Editing a helical minibinder against a UBA-like domain

The target, nascent polypeptide-associated complex subunit alpha-like UBA domain-containing protein from Euteleostomi: MAMSVIGDRRSREQKAKQEREKELAKVTIKKEDLELIMTEMETSQAAAERSLRKHMGNIVEALIALTN

The starting binder, 93 residues: DEDEEEEEEEEEDEIEEAIRQMTRIIAKIAKLLRKAKNSKYSKSEIKEVKKKLKRLSEELKELIEENDEDHPEFKKFREDATRILSEALKILN

This is the structural model for those sequences.
């Protein structure tokens, strides 16, 4: 009788990704602002987050920067 | 006396909605500005971009004037919105 534990998950990569997402959620970035930038400017989440963080959560400044 | 506090809460909800509406317009303006700066579009496409940009810029101006509350967050928002309108004017001449 063979007994095995199936645990081939990418748990370390998922944990690191989740911790990074938690740190980003602690920043004063509003989720609705992030989604608005992604939808209207057709840009990636990473690009929208970088612009918002660079401009301290100011959505208009973030949007102006993305016009270039 | 206590009714004044309820009125302030209703005004804050209206201000938040106005800011959300204006922010959506600002995002549309930003996309159009990026398109107008992209040289791969034809003259006809750029003309349509400028037409939409003018209409949205006028709409944003009207909303800003309609919401001239002396509120710290709205005052800062107006300053920031004026900057994107300035960018739009550079494109529209």
């Amino acid at each position: 009788m063979a007994m095995s534990v199936i645990g081939d998950r990418r748990s370390r990569e998922q944990k690191a990704k989740q911790e990074r997402e938690k740190e980003l959620a602690k920043v004063t970035i509003k989720k609705e602002d992030l989604e608005l930038i992604m939808t209207e400017m057709e840009t990636s989440q990473a690009a929208a987050e970088r612009s918002l963080r660079k401009h301290m959560g100011n959505i208009v400044e973030a949007l102006i920067a993305l016009t270039n | 006396d206590e009714d004044e506090e309820e009125e302030e809460e209703e005004e804050e909800d209206e201000i938040e909605e106005a800011i959300r509406q204006m922010t959506r317009i600002i995002a549309k303006i930003a996309k159009l500005l990026r398109k107008a700066k992209n040289s791969k579009y034809s003259k006809s496409e750029i003309k349509e971009v400028k037409k939409k940009l003018k209409r949205l810029s006028e709409e944003l101006k009207e909303l800003i004037e309609e919401n001239d509350e002396d509120h710290p967050e709205f005052k800062k928002f107006r300053e920031d919105a004026t900057r994107i309108l300035s960018e739009a004017l550079k494109i529209l001449n």

The site was mostly helical, with a hydrophobic patch formed by the target's L36, M41, I59, V60, L63 and I64. Around it lay the target's acidic E40, E42 and E61 and its polar N58, T67 and N68. The starting binder met this surface with helix 1, from T23 to K37, and with F77, D80, R83 and I84 of helix 3. Each round edited the running best, initially the starting binder, and was compared with it. All structures and binding effects here were computed, and none was observed in an experiment.

Round 1. D80L+I84V changed two residues on helix 3. D80 had hydrogen-bonded to the target's N58 and rested against its V60, with its negative charge close to that of the target's E61. I84 had packed against the target's I64. The pair was predicted to leave binding about unchanged and was not kept. L80 lay against the target's V60 and E61, V84 still reached I64, and the binder's K37 lost its hydrogen bond to the target's T67. Relief from charge repulsion may have been offset by the lost hydrogen bonds or the shorter side chain at 84, but the two edits could not be weighed separately.

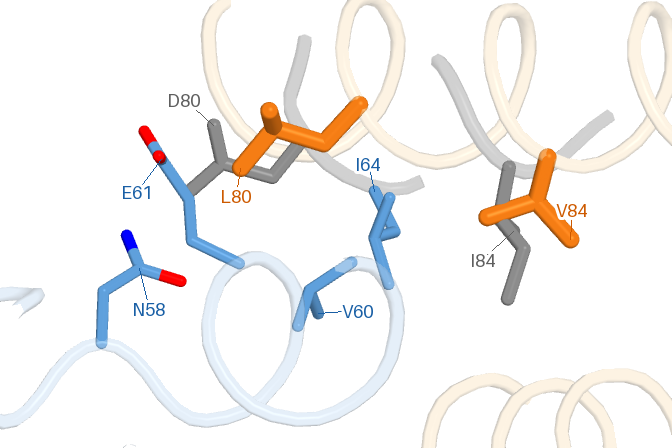
D80L+I84V near the target's N58, V60, E61 and I64, with old side chains in gray, new ones in orange and target residues in blue. Only one of the repeated predictions is pictured each time, with dashes for its possible hydrogen bonds; only those that persist from model to model count as bonds in the text.

Round 2. A30R replaced a helix 1 alanine that had nestled against the target's M41 and L63. This edit was expected to lower affinity sharply, and it was dropped. The variant could not be placed on the target with confidence, so its contacts were unknown. A likely reason was that a space suited to a methyl group could not take a long side chain, especially one bringing a charge among hydrophobic residues.

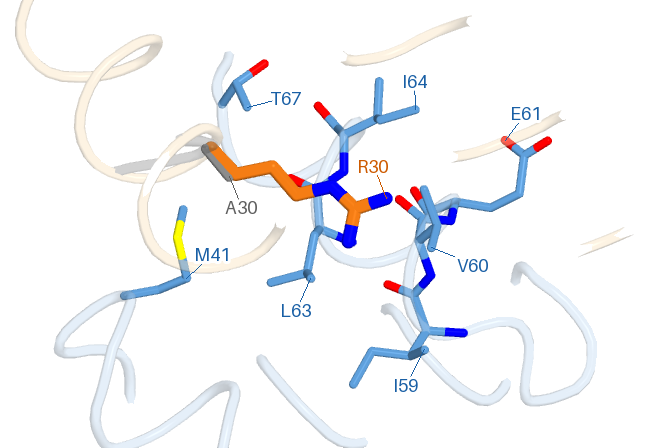
A30R, with the variant laid onto the earlier design's pose, among target residues including M41, L63, I64 and T67.

Round 3. K37R+K76R exchanged two lysines for arginines. K37, on helix 1, had hydrogen-bonded to the target's T67 and N68, while K76, on helix 3, had only grazed its N58. After these edits the binder showed rough parity in predicted affinity with the running best, which stayed in place. R37 made hydrogen bonds to the same two residues, and R76 had no lasting contact with the target. Both side chains remained long, positive hydrogen-bond donors, which probably explained why so little changed.

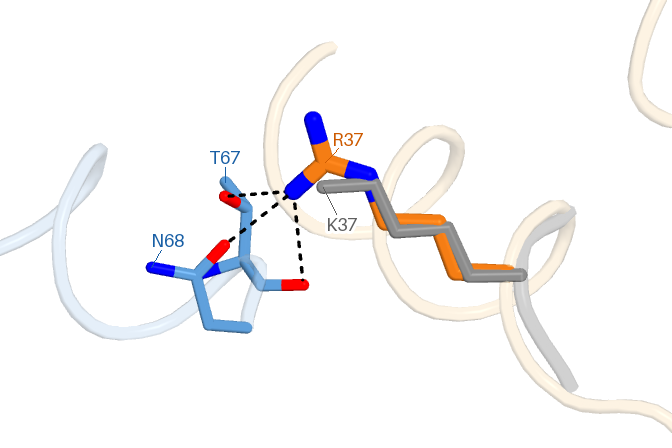
K37R beside the target's T67 and N68, with the old binder laid onto the new pose.

Round 4. R24Y+A27Q altered neighbouring turns of helix 1. R24 had leaned on the target's L36, and A27 had sat against its L36, E40 and L63. The pair was flagged as probably much looser than the running best in the prediction, and was set aside. No reliable bound arrangement emerged. Glutamine may have been too large and polar for the close fit at 27, but neither edit was tried alone, and the tyrosine could also have been responsible.

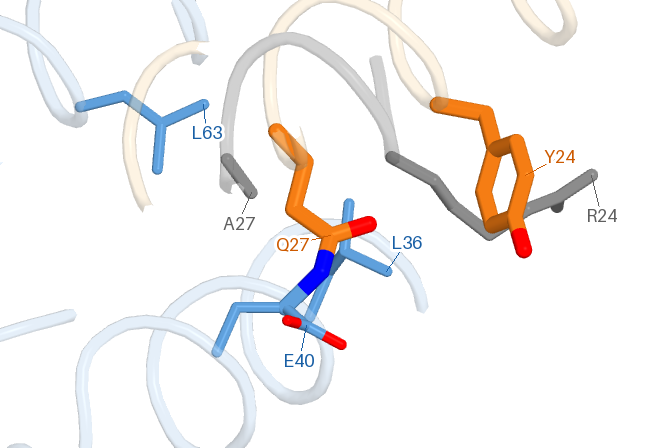
R24Y+A27Q with the target's L36, E40 and L63.

Round 5. R83S removed a helix 3 arginine that had formed a salt bridge with the target's E61. With serine introduced, binding was predicted to stay about the same, and the edit was not adopted. S83 made no persistent contact with the target, but the binder's K76 now paired with E61. The original bridge therefore seemed dispensable, perhaps because another positive side chain could stand in for it.

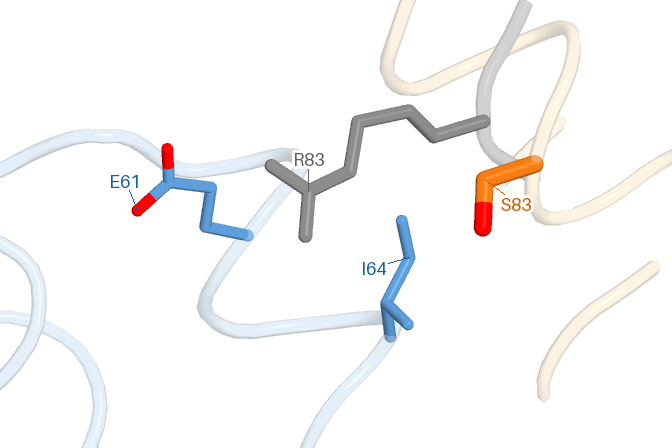
R83S near the target's E61 and I64.

Round 6. R34Y replaced a helix 1 arginine that had hydrogen-bonded to the backbone of the target's M41 and lain against both M41 and T67. Computed affinity decreased steeply relative to the running best, and the edit was discarded. The model gave no trustworthy placement for the variant. Arginine offers a flexible hydrocarbon stem for packing and a tip that donates hydrogen bonds, and a broad, rigid ring plausibly could not do both jobs in the same space.

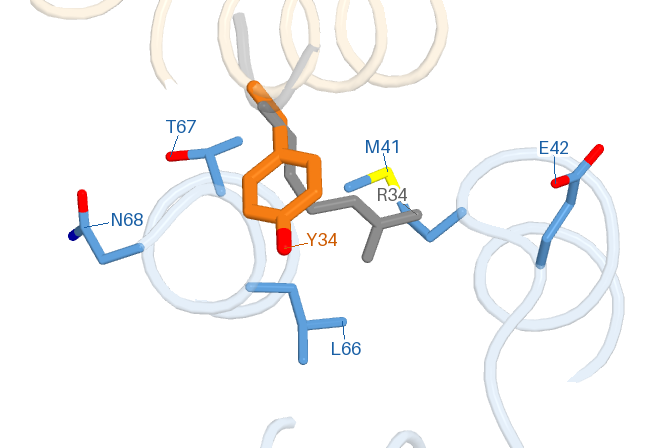
R34Y with the target's M41, E42, L66, T67 and N68.

Round 7. A30K returned to the binder alanine that faced the target's M41 and L63. The edit was predicted to weaken binding greatly and was not carried forward. As with arginine, the position of the binder on the target became uncertain. Lysine is slimmer than arginine but still long and charged, so crowding and burial of a charge both remained possible explanations.

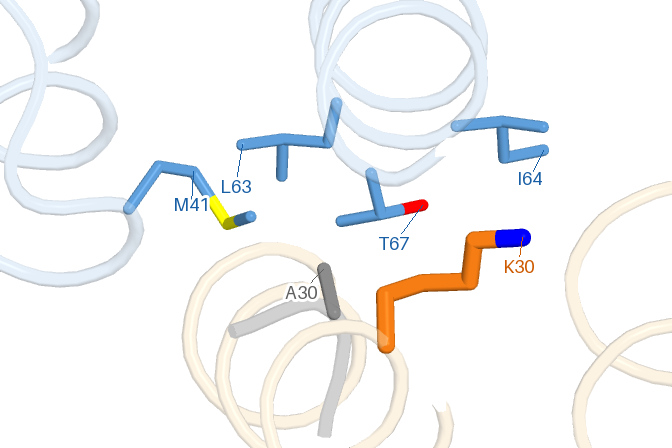
A30K with the target's M41, L63, I64 and T67.

Round 8. R34S put a short polar residue in place of the arginine that had reached the target's M41 backbone and packed against M41 and T67. It was expected to lower affinity, so R34 stayed. S34 touched the target's T67 and hydrogen-bonded to its backbone, but had no contact with M41. The binder's A30 came away from the target's M41 and L63, and its K31 traded a salt bridge with the target's E42 for a hydrogen bond to the E40 backbone. These shifts suggested that the arginine's reach to M41 helped seat this stretch of helix 1.

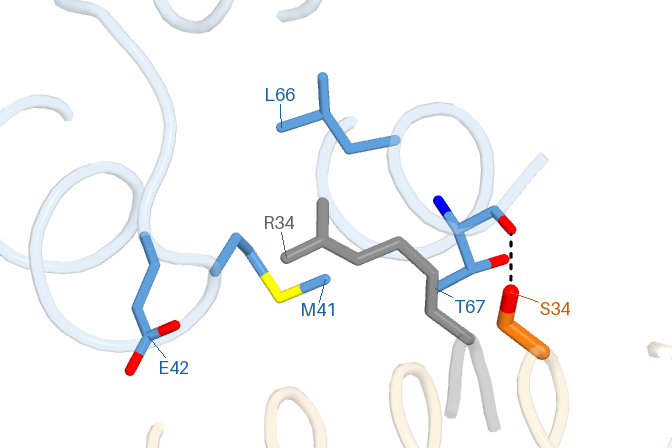
R34S with the target's M41, E42, L66 and T67.

Round 9. K28E+L33G made two changes on helix 1, where K28 had formed a salt bridge with the target's E40 and L33 had packed against its T67. After these edits the binder showed a large loss in predicted affinity, and both were dropped. No dependable model of the complex was obtained. Glutamate would put a negative charge beside the target's E40, while glycine would remove a packing side chain and tends to destabilize helices. Either or both could have caused the loss.

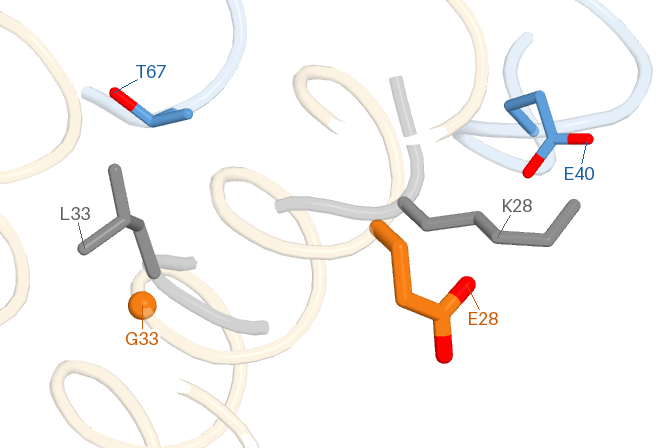
K28E+L33G with the target's E40 and T67.

Round 10. F77Y added a hydroxyl to the helix 3 ring that had rested on the target's V60. The prediction flagged it as probably indistinguishable from the running best, and F77 was retained. Y77 lay against the same valine and gained no hydrogen bond to the target. The ring apparently supplied the contact, with the hydroxyl tolerated but unused.

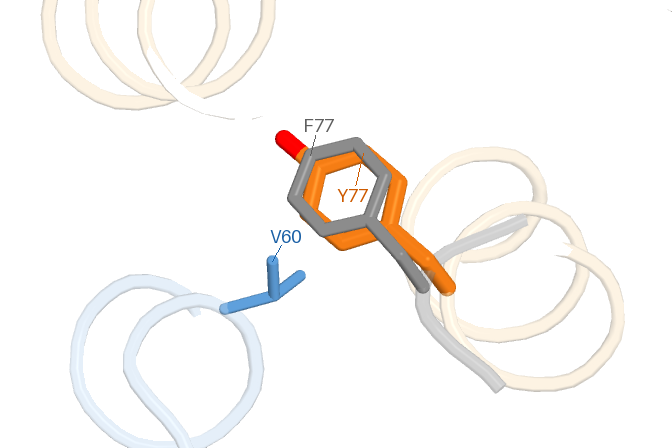
F77Y beside the target's V60.

Round 11. R34H placed a compact polar ring where arginine had spanned the target's M41 and T67 and bonded to the M41 backbone. With histidine introduced, binding was predicted to weaken, and the edit was not kept. Like serine, H34 packed against the target's T67 and bonded to its backbone, leaving M41. The binder's A30 again lost the target's M41 and L63, and its L33 lost T67. Elsewhere, the binder's R20 gained contact with the target's E32 and a salt bridge with D33, and its K31 bonded to the target's E40 backbone. Those gains apparently did not make up for the poorer fit over the hydrophobic patch.

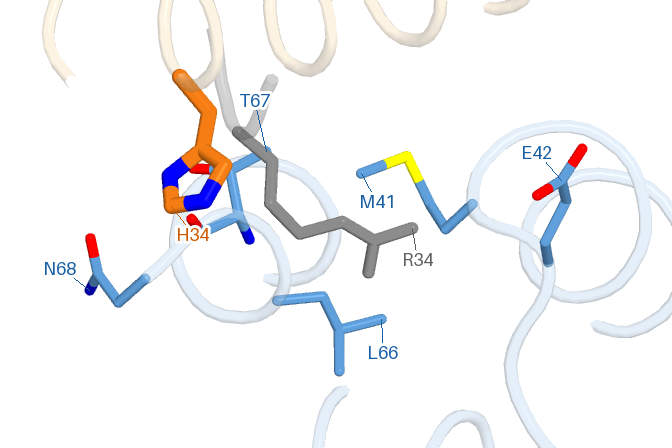
R34H with the target's M41, E42, L66, T67 and N68.

Round 12. K31F replaced the helix 1 lysine that had formed a salt bridge with the target's E42. Computed affinity increased, and this variant became the running best. F31 packed against the target's E40, M41 and E42, where the helix gives way to a loop. An exposed salt bridge often contributes little because water competes for both charges. Covering the methionine and the nonpolar parts of the glutamates with a ring was probably worth more.

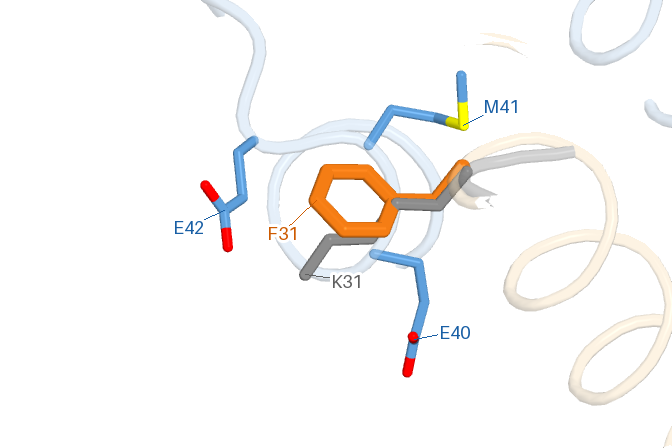
K31F with the target's E40, M41 and E42.

Round 13. A30L, made on the K31F binder, put a larger hydrophobic residue in place of the alanine against the target's M41 and L63. It was predicted to weaken binding and was dropped. L30 touched the target's L63, I64 and T67 but not M41. Along the binder's helix 1, I26 lost the target's V60, A27 lost its L36 and F31 lost its E40, as though the leucine had propped the helix away. With lysine and arginine also disfavored, and more severely, the simplest inference was that size limited this position and charge added to the cost.

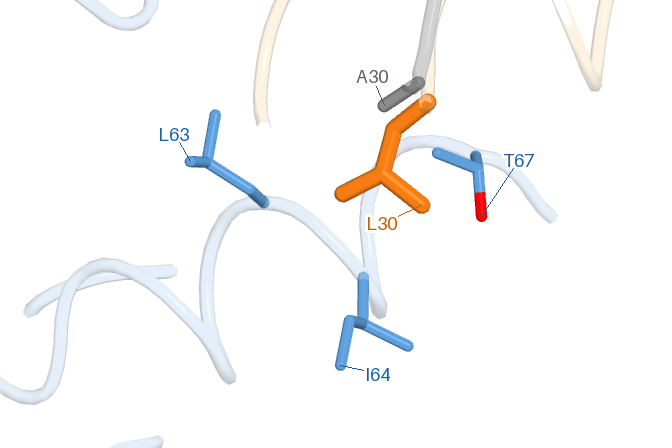
A30L near the target's L63, I64 and T67, with the old binder laid onto the new pose.

Round 14. R34Q+K37Q replaced two positive helix 1 residues with neutral amides. In the running best, R34 still bonded to the target's M41 backbone and packed against M41 and T67, while K37 hydrogen-bonded to its N68. The pair was expected to lower affinity and was not adopted. Q34 touched the target's T67 and bonded to the L66 backbone, and Q37 only brushed T67 and N68. The binder's R24 gained a salt bridge with the target's E40. Losing M41 matched the results with serine and histidine at 34, although the missing bond from position 37 may also have contributed.

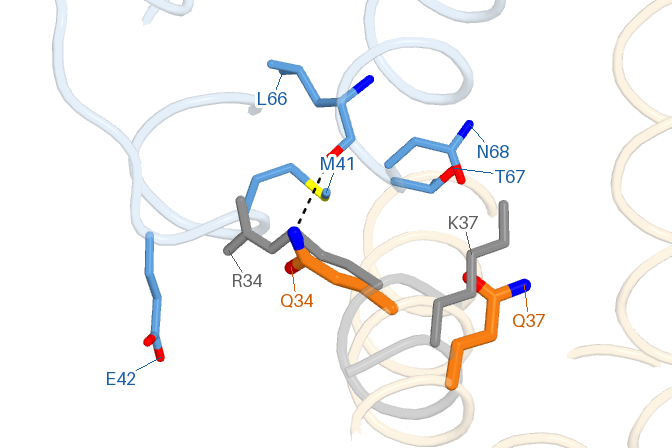
R34Q+K37Q with the target's M41, E42, L66, T67 and N68.

Round 15. R24S+R34S shortened two helix 1 arginines. R24 had only marginal contact with the target's L36 in the running best, whereas R34 engaged its M41, backbone included, and T67. After these edits the binder showed a loss in predicted affinity, and the K31F design remained the running best. S24 still skimmed the target's L36, and S34 kept only the packing against T67. Since R34S alone had been unfavorable in round 8, it was the likelier cause, and F31 did not appear to make the arginine dispensable.

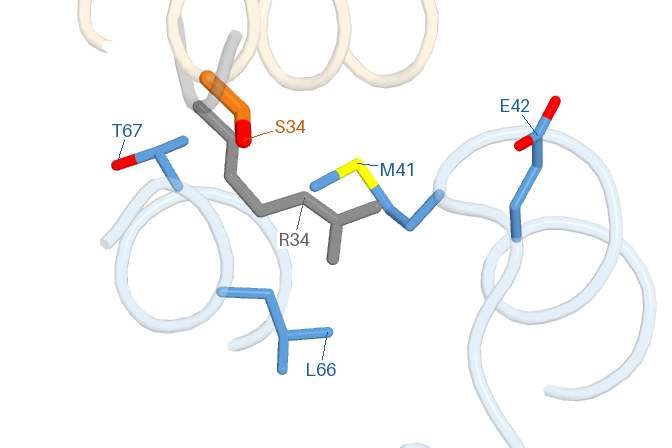
R34S with the target's M41, E42, L66 and T67.

Round 16. E16Y+D80L changed one residue on each binding helix. E16, on helix 1, had made no consistent contact with the target. D80, on helix 3, had bonded to the target's N58 and touched its V60, near the like charge of E61. The prediction flagged the pair as probably tighter than the running best, and both edits were carried forward. Y16 hydrogen-bonded to the target's E32, and L80 packed against its V60, E61 and I64. The binder's R20 gained contact with the target's E32 and a salt bridge with D33, while A27 lost the target's L36 and R83 lost its bridge to E61. Removing two negative charges near an acidic surface, extending the helix 1 contact and covering more hydrophobic area could all have helped. Neither edit was isolated, and D80L had brought no predicted gain alongside I84V in round 1, so the credit belonged to the pair.

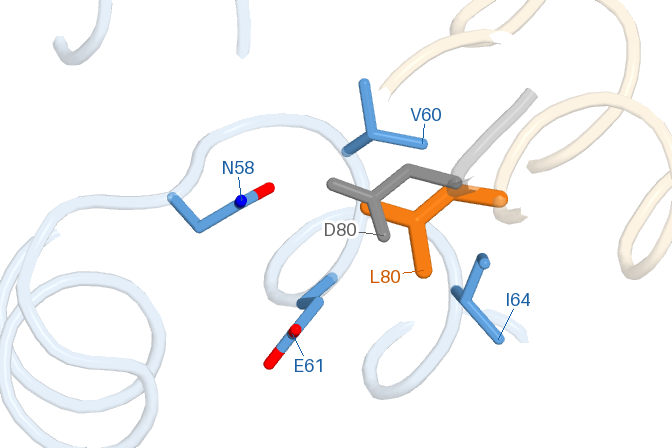
D80L with the target's N58, V60, E61 and I64.

The best design overall carried E16Y+K31F+D80L. It had a confidently modelled interface and was predicted to bind far better than the starting binder.

The final sequence: DEDEEEEEEEEEDEIYEAIRQMTRIIAKIAFLLRKAKNSKYSKSEIKEVKKKLKRLSEELKELIEENDEDHPEFKKFRELATRILSEALKILN

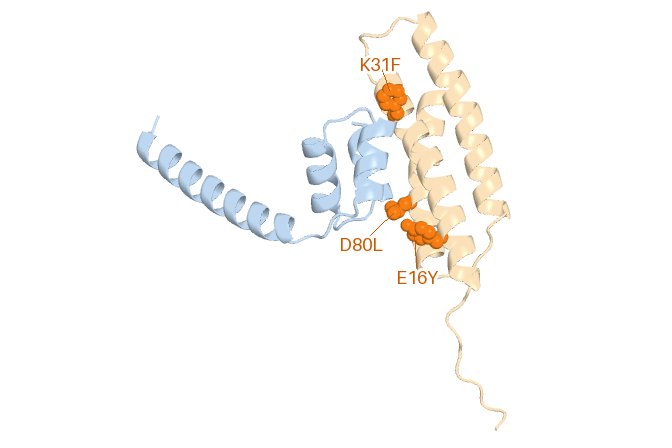
The whole final complex, with the target in pale blue, the binder in pale orange and the side chains that differ from the start as orange spheres.

The predictions favored a binder that laid helix 1 closely over the target's M41 and L63. That called for alanine at binder position 30, an aromatic ring at 31 against the target's M41 and E42, and arginine at 34 to reach the M41 backbone while packing on T67. On helix 3 they favored hydrophobic cover for the target's V60 and I64, supplied by F77 or tyrosine, L80 and I84. Around the edge, the best design met the target's E32 and D33 with Y16 and R20, its E40 with K28 and its N68 with K37, although these contacts were not tested singly and L80 was supported only together with Y16. Arginine was tolerated at 37, and the salt bridge from 83 was optional. The predictions argued against larger or charged side chains at 30 and against every replacement tried at 34. On the evidence of paired edits only, they also counselled against added bulk at 24 and 27, and against an acid at 28 combined with glycine at 33.